A single tryptophan lies among the helix residues of this site on a putative quinol monooxygenase from Cyanophyceae, in a surface that mixes acidic, basic and small side chains. The binder was a nanobody, numbered here sequentially along its chain, as is the target. All structures and binding effects below were inferred by computation, and none was observed experimentally.

Target sequence: MSQQSLFVFACITPKSEHFEDALSAVESIIERTRAEAGCQNFSLYQALDRSCFYLFEEWITQEALNTHYEKPYTKAIFEKYKTWLACPPEIRKMNAVKG

Starting nanobody: EVQLVESGGGLVQTGDSLRLSCAASGSTDGIVTMAWFRQAPGKQRELVARVLSTGGTYYADFAKVRFTISRDTAKQTVYLQMSSLRPEDTAVYYCAVFKDLERYWGQGTQVTVSS

A model of the two together, with the target as the first chain:
Amino acid sequence: MSQQSLFVFACITPKSEHFEDALSAVESIIERTRAEAGCQNFSLYQALDRSCFYLFEEWITQEALNTHYEKPYTKAIFEKYKTWLACPPEIRKMNAVKG
Amino acid sequence: EVQLVESGGGLVQTGDSLRLSCAASGSTDGIVTMAWFRQAPGKQRELVARVLSTGGTYYADFAKVRFTISRDTAKQTVYLQMSSLRPEDTAVYYCAVFKDLERYWGQGTQVTVSS
């Protein structure tokens, strides 16, 4: 059987006054994140009502995801998010049901 | 340091068009998002439109039909073409850019639409 990727769905809920800041911060790292070893997908989506935005991610292993979280640019965003978000990020790790 | 210079504001009549422009200068490498916001008297500053470095755009509902944002990356300039202007569009319009996890603001340009 093929190696199973690790999928991640994240829902980020900024305070209303910081929605654009939080969104722009993730946009600033898309290309670098996609260039990381083991990143198969890193896609950003905005809720139509601007209540939150979403990330859909695919990583070849848990270690690849852990390495992403340790990148200086990821850490810098997390620090800003402590003051920009209305609530903690909602992050769900997933496997494909069929793949 | 990023400096932002807006131009194109003024006094116009209902139904007129205006084109706002904003040039970014100084340390412009790494600008991710360029945007227009507006603030009417007694109201909170609100997003009008934004354009990402990848070309994606977003418009507030009031702007979707009547306004167009565009970006010249080589000149680091963002434009807002406003058409069919209404008195409720009267506001100070602010250019903004996002760089290095910070948002930088222009000084604003007044748009006044008389009835």
């Amino acid at each position: 059987m093929s190696q199973q990727s690790l999928f991640v769905f994240a829902c980020i809920t900024p305070k209303s006054e910081h929605f654009e800041d939080a969104l722009s911060a993730v946009e600033s790292i898309i290309e670098r994140t996609r260039a990381e070893a083991g990143c198969q997908n890193f896609s950003l989506y905005q809720a139509l009502d601007r209540s939150c935005f979403y990330l859909f991610e695919e990583w070849i292993t848990q270690e690849a995801l852990n390495t992403h979280y340790e990148k200086p640019y990821t850490k810098a965003i997390f620090e800003k998010y402590k003051t920009w978000l209305a609530c903690p990020p909602e992050i769900r790790k997933m496997n494909a049901v069929k793949g | 340091e990023v400096q932002l210079v807006e131009s194109g504001g003024g006094l116009v009549q209902t139904g007129d068009s205006l084109r706002l422009s904003c040039a970014a200068s100084g340390s412009t490498d790494g600008i991710v998002t360029m945007a227009w916001f507006r603030q009417a008297p007694g109201k909170q500053r609100e997003l009008v439109a934004r354009v990402l470095s990848t070309g994606g755009t977003y418009y507030a509902d009031f702007a979707k039909v009547r306004f167009t944002i565009s970006r010249d990356t080589a000149k680091q300039t963002v434009y807002l073409q406003m058409s069919s202007l209404r008195p409720e569009d009267t506001a100070v319009y602010y250019c903004a850019v996002f760089k290095d996890l910070e948002r930088y603001w222009g000084q604003g340009t007044q748009v006044t639409v008389s009835s």

In the starting model, the nanobody's CDR3 lay across the target's helices. F98 touched target D21, S24, A25 and the tryptophan, W84, while L101 rested against A25, A76, I77 and K80. Binder E102 formed a salt bridge with target K80, and binder R103 with D21. In CDR2, binder R50 paired with target E20 and hydrogen-bonded to Q46, close to the target's own R50.

## Variant 1: F98Y/E102T

F98Y/E102T was expected to be a stronger binder than the start and became the best design so far. Y98 traded target A25 and W84 for E20 while keeping D21 and S24, a polar patch that plausibly suits a hydroxyl-bearing ring. T102 gave up the salt bridge to K80 and found no lasting partner. Nearby, binder L101 reached W84 and the D100 backbone hydrogen-bonded to target S28. Neither mutation can be credited alone.

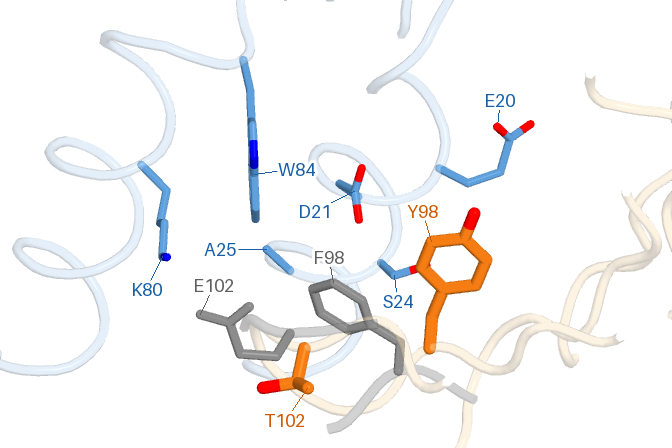
F98Y/E102T near target E20, D21, S24, K80 and W84, with old side chains gray, new ones orange and target residues blue. Here and below, any dashes link polar atoms that lie close in one sampled model; the text goes by what most predictions agree on, which may be fewer bonds.

## Variant 2: S53T/Y58L/L101I

With S53T/Y58L/L101I, the expectation was a much weaker binder than the best design so far. Binder S53 had hydrogen-bonded to target E27, Y58 had leaned on target R50, and L101 had nestled between helices. Branching near the backbone or losing the ring could have disturbed these fits, but no reliable pose emerged to show which.

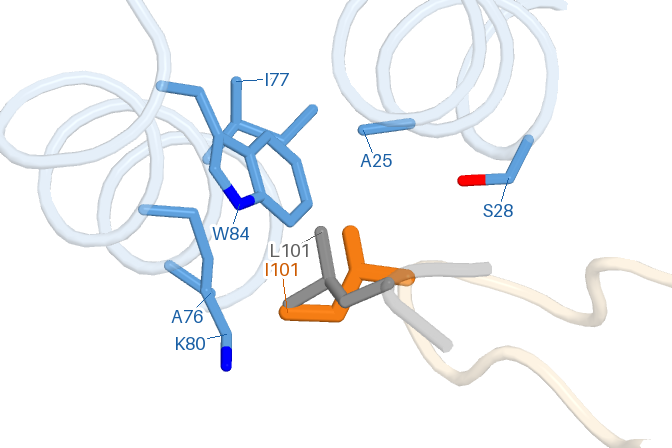
L101I with target A25, A76, I77, K80 and W84.

## Variant 3: R50Q/L52S/Y58H

R50Q/L52S/Y58H, all in CDR2, was expected to bind much more weakly. The model could not place it with confidence. Binder L52 had only grazed target L23 and Q46, so the likelier costs were the smaller ring at 58 and the neutral glutamine, which cannot form a salt bridge with target E20.

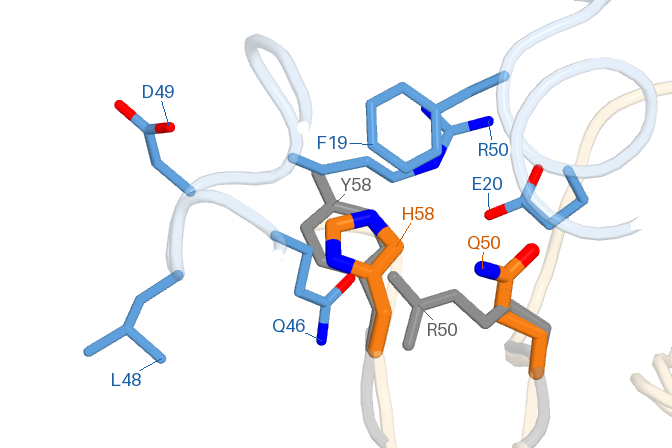
R50Q/Y58H laid onto the earlier pose, near target E20, Q46, D49 and R50.

## Variant 4: R50W/Y98K/R103S

A much weaker binder was expected from R50W/Y98K/R103S. The nanobody docked differently, with W50 on target P89 and I91, K98 on P88 and E90, and S103 on C87. Removing both arginines that had paired with target E20 and D21 probably left too little to hold it at the original site.

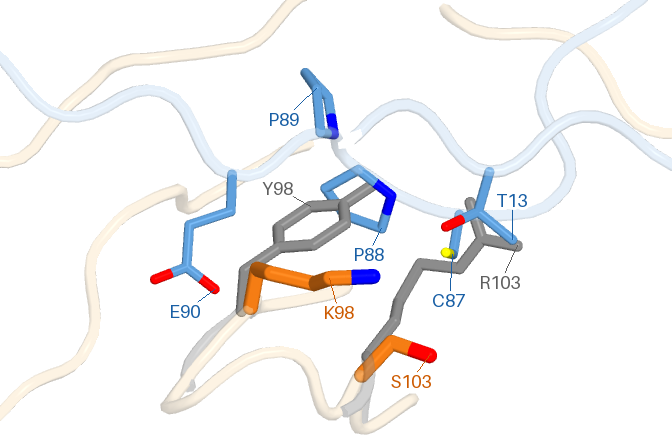
Y98K/R103S near target C87, P88, P89 and E90, with the old binder laid onto the new pose.

## Variant 5: S53A/Y98D

S53A/Y98D was expected to be a far weaker binder, and its placement was uncertain. Alanine removed the hydroxyl that had bonded to target E27. In the earlier pose, D98 would have put a carboxylate beside target E20 and D21, so repulsion and lost ring packing are plausible causes.

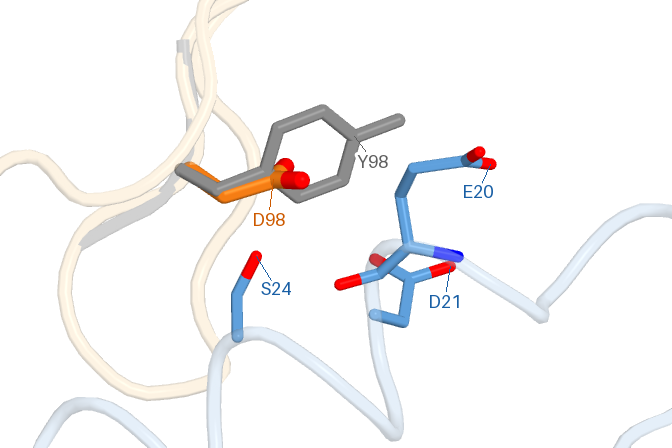
Y98D laid onto the earlier pose, beside target E20, D21 and S24.

## Variant 6: V32Y/Y98L

For V32Y/Y98L, much weaker binding was expected. Binder V32 in CDR1 had sat against target S24 and E27, where a tyrosine may be too bulky. Leucine at 98 offered neither a flat ring nor a hydroxyl to the acidic patch. Without a dependable pose, both explanations remain guesses.

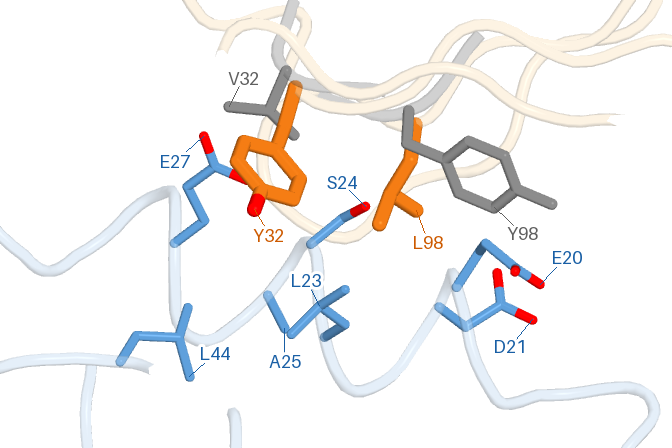
V32Y/Y98L laid onto the earlier pose, near target E20, D21, S24 and E27.

## Variant 7: S53Y/L101P/R103K

S53Y/L101P/R103K was expected to be a much weaker binder and settled into no trustworthy pose. Lysine kept the charge that had paired with target D21, but tyrosine added bulk near E27. Proline, perhaps the harshest change, would restrict the CDR3 backbone and shorten the side chain that had spanned target A25 to W84.

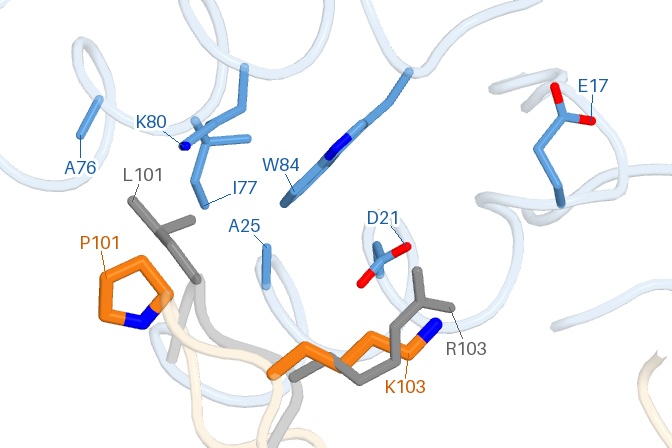
L101P/R103K laid onto the earlier pose, near target D21, A25, I77, K80 and W84.

## Variant 8: V32S/D100Y/L101K

The combination V32S/D100Y/L101K was expected to bind far more weakly. K101 would bring a positive charge into a largely nonpolar patch beside target K80, and S32 would offer less packing than valine. Binder D100 had bonded to S28 through its backbone, and with no clear pose the tyrosine's effect could not be judged.

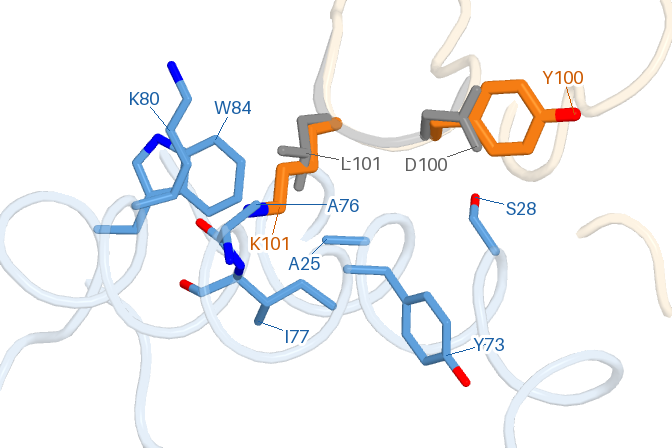
L101K/D100Y laid onto the earlier pose, near target S28, Y73, I77, K80 and W84.

## Variant 9: L52V/Y58H/L101F

L52V/Y58H/L101F gave what was expected to be a much weaker binder, with no secure docking. Phenylalanine kept position 101 hydrophobic, but its rigid ring may not fit where leucine did. The smaller side chains at 52 and 58, the latter facing target R50, could also have been responsible.

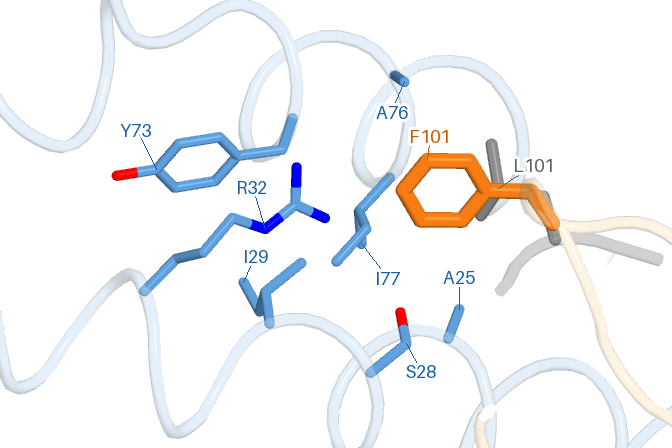
L101F with target A25, I29, Y73, A76 and I77.

## Variant 10: T33K/R103K

T33K/R103K was expected to be a much weaker binder. K33 kept the threonine's hydrogen bond to target S24 and added salt bridges to E20 and E27, while K103 still paired with D21. However, binder S53 lost its bond to E27, D100 its bond to S28, and L101 its contact with I77. The new charge pairs may not have repaid those losses and the cost of stripping water from a lysine.

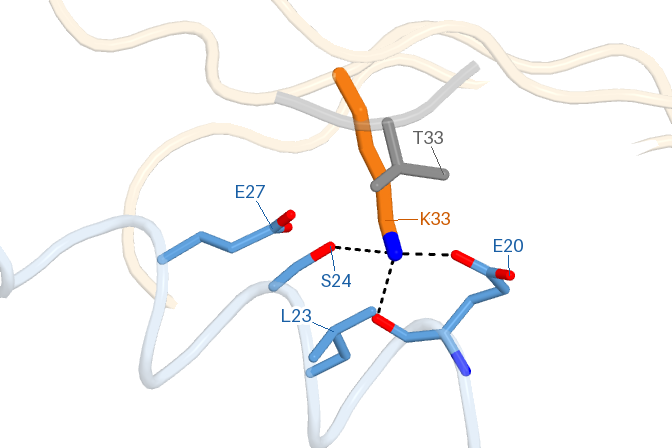
T33K among target E20, L23, S24 and E27.

## Variant 11: R50F/L52V

Much weaker binding was expected of R50F/L52V, for which no convincing pose was found. Phenylalanine can reproduce neither the arginine's salt bridge to target E20 nor its hydrogen bond to Q46. Since binder L52 had made so little contact, position 50 was the likelier cause.

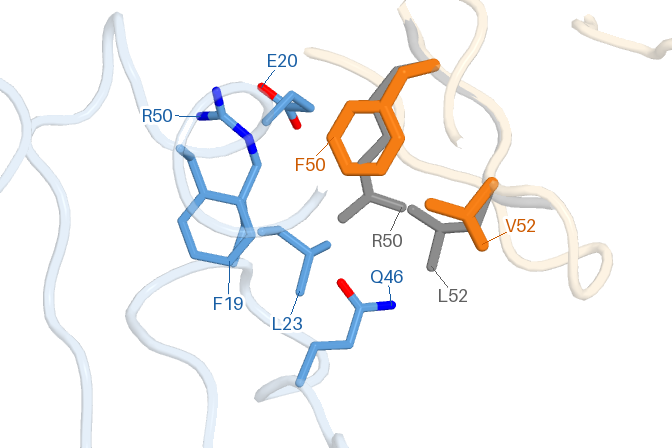
R50F/L52V laid onto the earlier pose, near target E20, L23, Q46 and R50.

## Variant 12: S53R/Y98F

S53R/Y98F was expected to be a weaker binder. R53 found no steady partner, although serine had reached the acidic target E27. The pose shifted and F98 returned to its starting contacts, including A25 and W84. Binder L101 lost W84 and D100 lost its bond to S28, undoing gains made in variant 1.

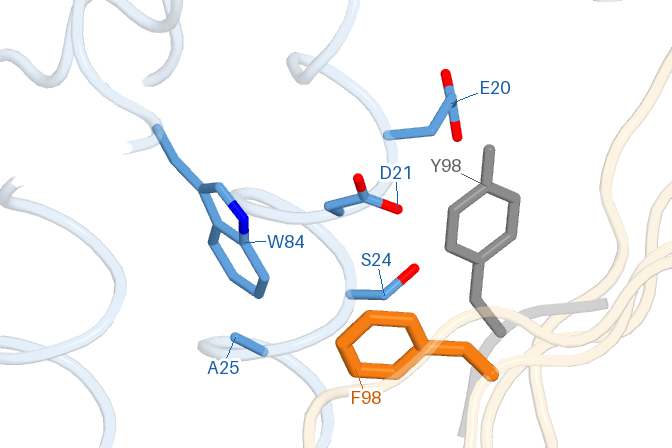
Y98F with target E20, D21, S24, A25 and W84.

## Variant 13: L52Y/Y98F

From L52Y/Y98F, a far weaker binder was expected. Y52 gained contact with target E27, and F98 again left E20 for A25 and W84. Binder T33 lost its hydrogen bond to S24, and binder R50 no longer packed against E20. The larger ring at 52 may have unsettled its neighbours, though it was not tested alone.

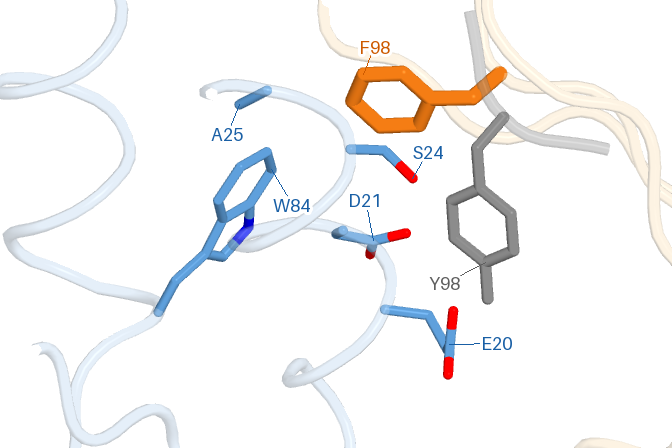
Y98F beside target E20, D21, S24, A25 and W84.

## Variant 14: R50N/Y98H

R50N/Y98H was expected to bind much more weakly. H98 kept the tyrosine's contacts and added a hydrogen bond to target D21. N50 hydrogen-bonded to E20, but the salt bridge and the bond to Q46 were gone. That loss seems the likelier cause, and relieving the like-charge approach to target R50 did not rescue the variant.

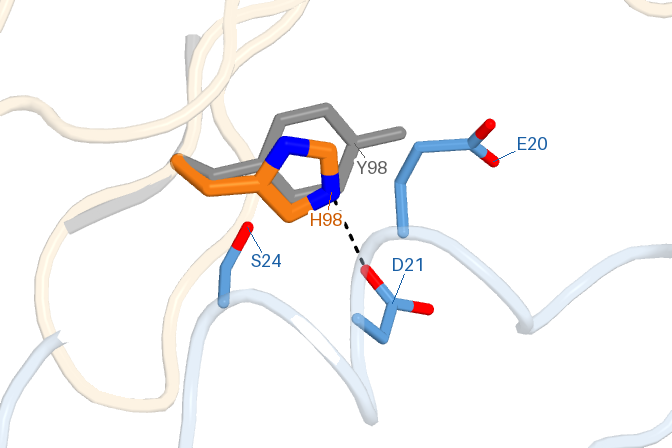
Y98H against target E20, D21 and S24.

## Variant 15: R50A/L52V/K99R

With R50A/L52V/K99R, the design was expected to be a much weaker binder and could not be docked reliably. Binder K99 had only brushed target S28, and arginine preserved its charge. Alanine at 50 removed the side chain linking target E20 and Q46, which again looked like the main cost.

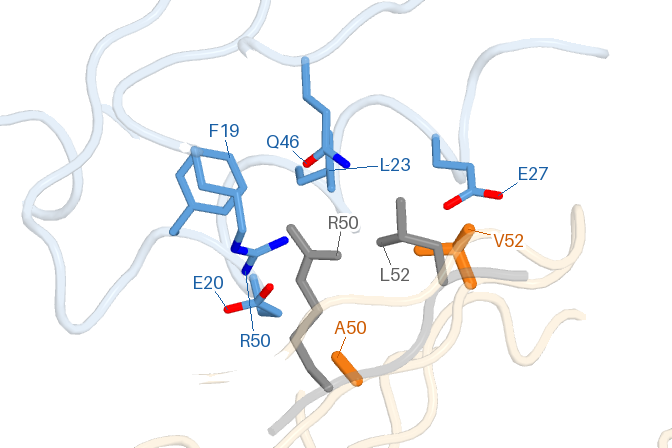
R50A/L52V with target E20, L23, E27, Q46 and R50.

## Variant 16: Y58F/D100E/L101M

Y58F/D100E/L101M was expected to be a weaker binder. F58 touched target D49 as well as R50, and M101 kept all the leucine's partners. E100 packed against S28, its backbone now bonding to S24 instead. These modest changes in contact do not explain the decline.

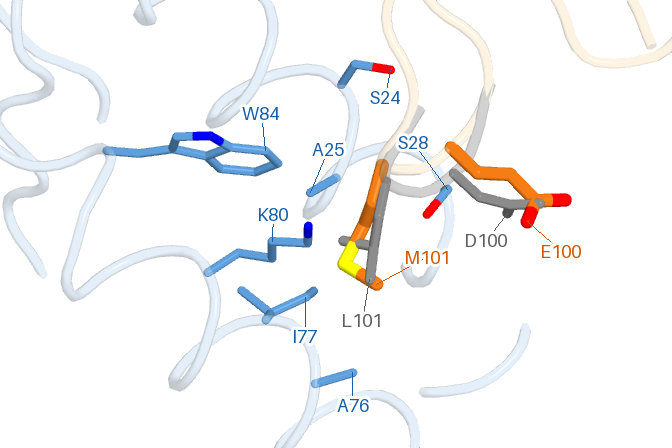
L101M/D100E near target S24, S28, I77, K80 and W84.

## Variant 17: T33I/S53A/D100F

T33I/S53A/D100F was expected to be a stronger binder and became the best design so far. Where aspartate had offered only a backbone bond to target S28, F100 packed against A25, S28, I29, Y73 and I77, and its backbone bonded to S24, A25 and S28. I33 exchanged a hydrogen bond for packing on target E20, L23 and S24, while A53 scarcely reached E27.

Filling a largely hydrophobic hollow is an attractive explanation, though the three mutations came together. The tolerance of S53A here also suggests that Y98D was the problem in variant 5.

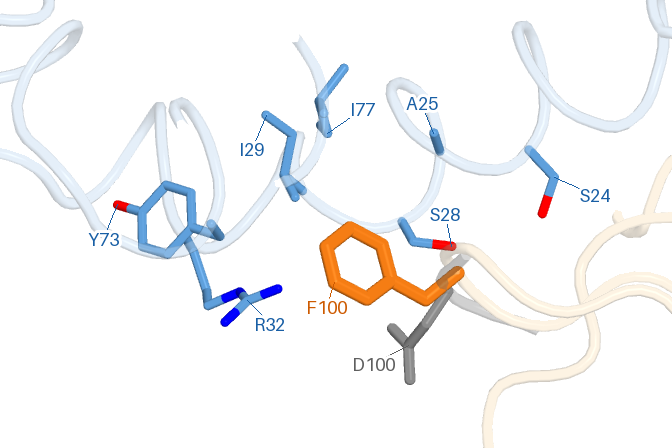
D100F among target S24, A25, S28, I29, Y73 and I77.

## Variant 18: I33V/Y98F/F100D

Against the updated best design so far, I33V/Y98F/F100D was expected to be a weaker binder. The pose shifted, and D100 made no lasting contact in place of the ring's extensive packing. V33 touched target S24 and E27 but lost E20 and L23, while F98 moved back toward W84. This fitted the reading of variant 17 without isolating any one position.

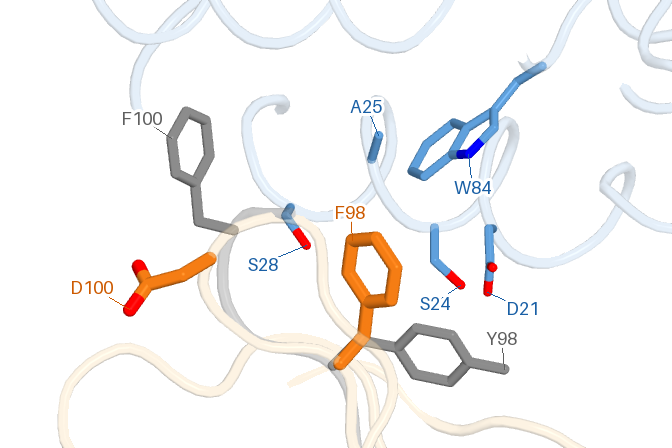
F100D/Y98F near target D21, S24, A25, S28 and W84, with the old binder laid onto the new pose.

## The final design and the site's preferences

Variant 17 was the best overall, carrying T33I/S53A/F98Y/D100F/E102T. It was expected to be a much stronger binder than the start, and its interface was modelled with confidence.

Final nanobody: EVQLVESGGGLVQTGDSLRLSCAASGSTDGIVIMAWFRQAPGKQRELVARVLATGGTYYADFAKVRFTISRDTAKQTVYLQMSSLRPEDTAVYYCAVYKFLTRYWGQGTQVTVSS

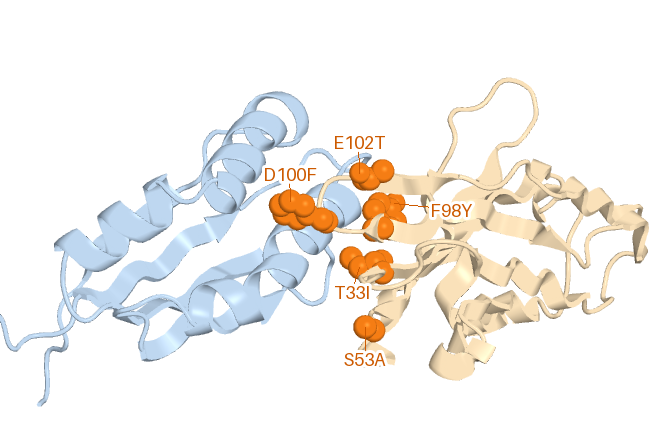
The whole final complex, with the target pale blue, the binder pale orange and side chains that differ from the start as orange spheres.

The predictions favored a hydrophobic CDR3 tip, with binder F100 against target A25, I29, Y73 and I77, and L101 reaching A76, K80 and W84. At the acidic end of the site, they favored binder R50 pairing with E20 and bonding to Q46, R103 pairing with D21, and Y98 lying over E20, D21 and S24. Binder V32 and I33 supplied aliphatic packing around target S24, and Y58 covered target D49 and R50. The starting salt bridge from binder position 102 and the hydrogen bonds from 33 and 53 proved dispensable in the models.

Because mutations always came in groups, the cautions are inferences. The predictions argued against replacing binder R50, Y98 or L101, adding bulk at 32, 52 or 53, and placing charge at 33, 100 or 101. Overall, they favored keeping the arginines on the target's acidic pair and fitting nonpolar side chains closely between its helices.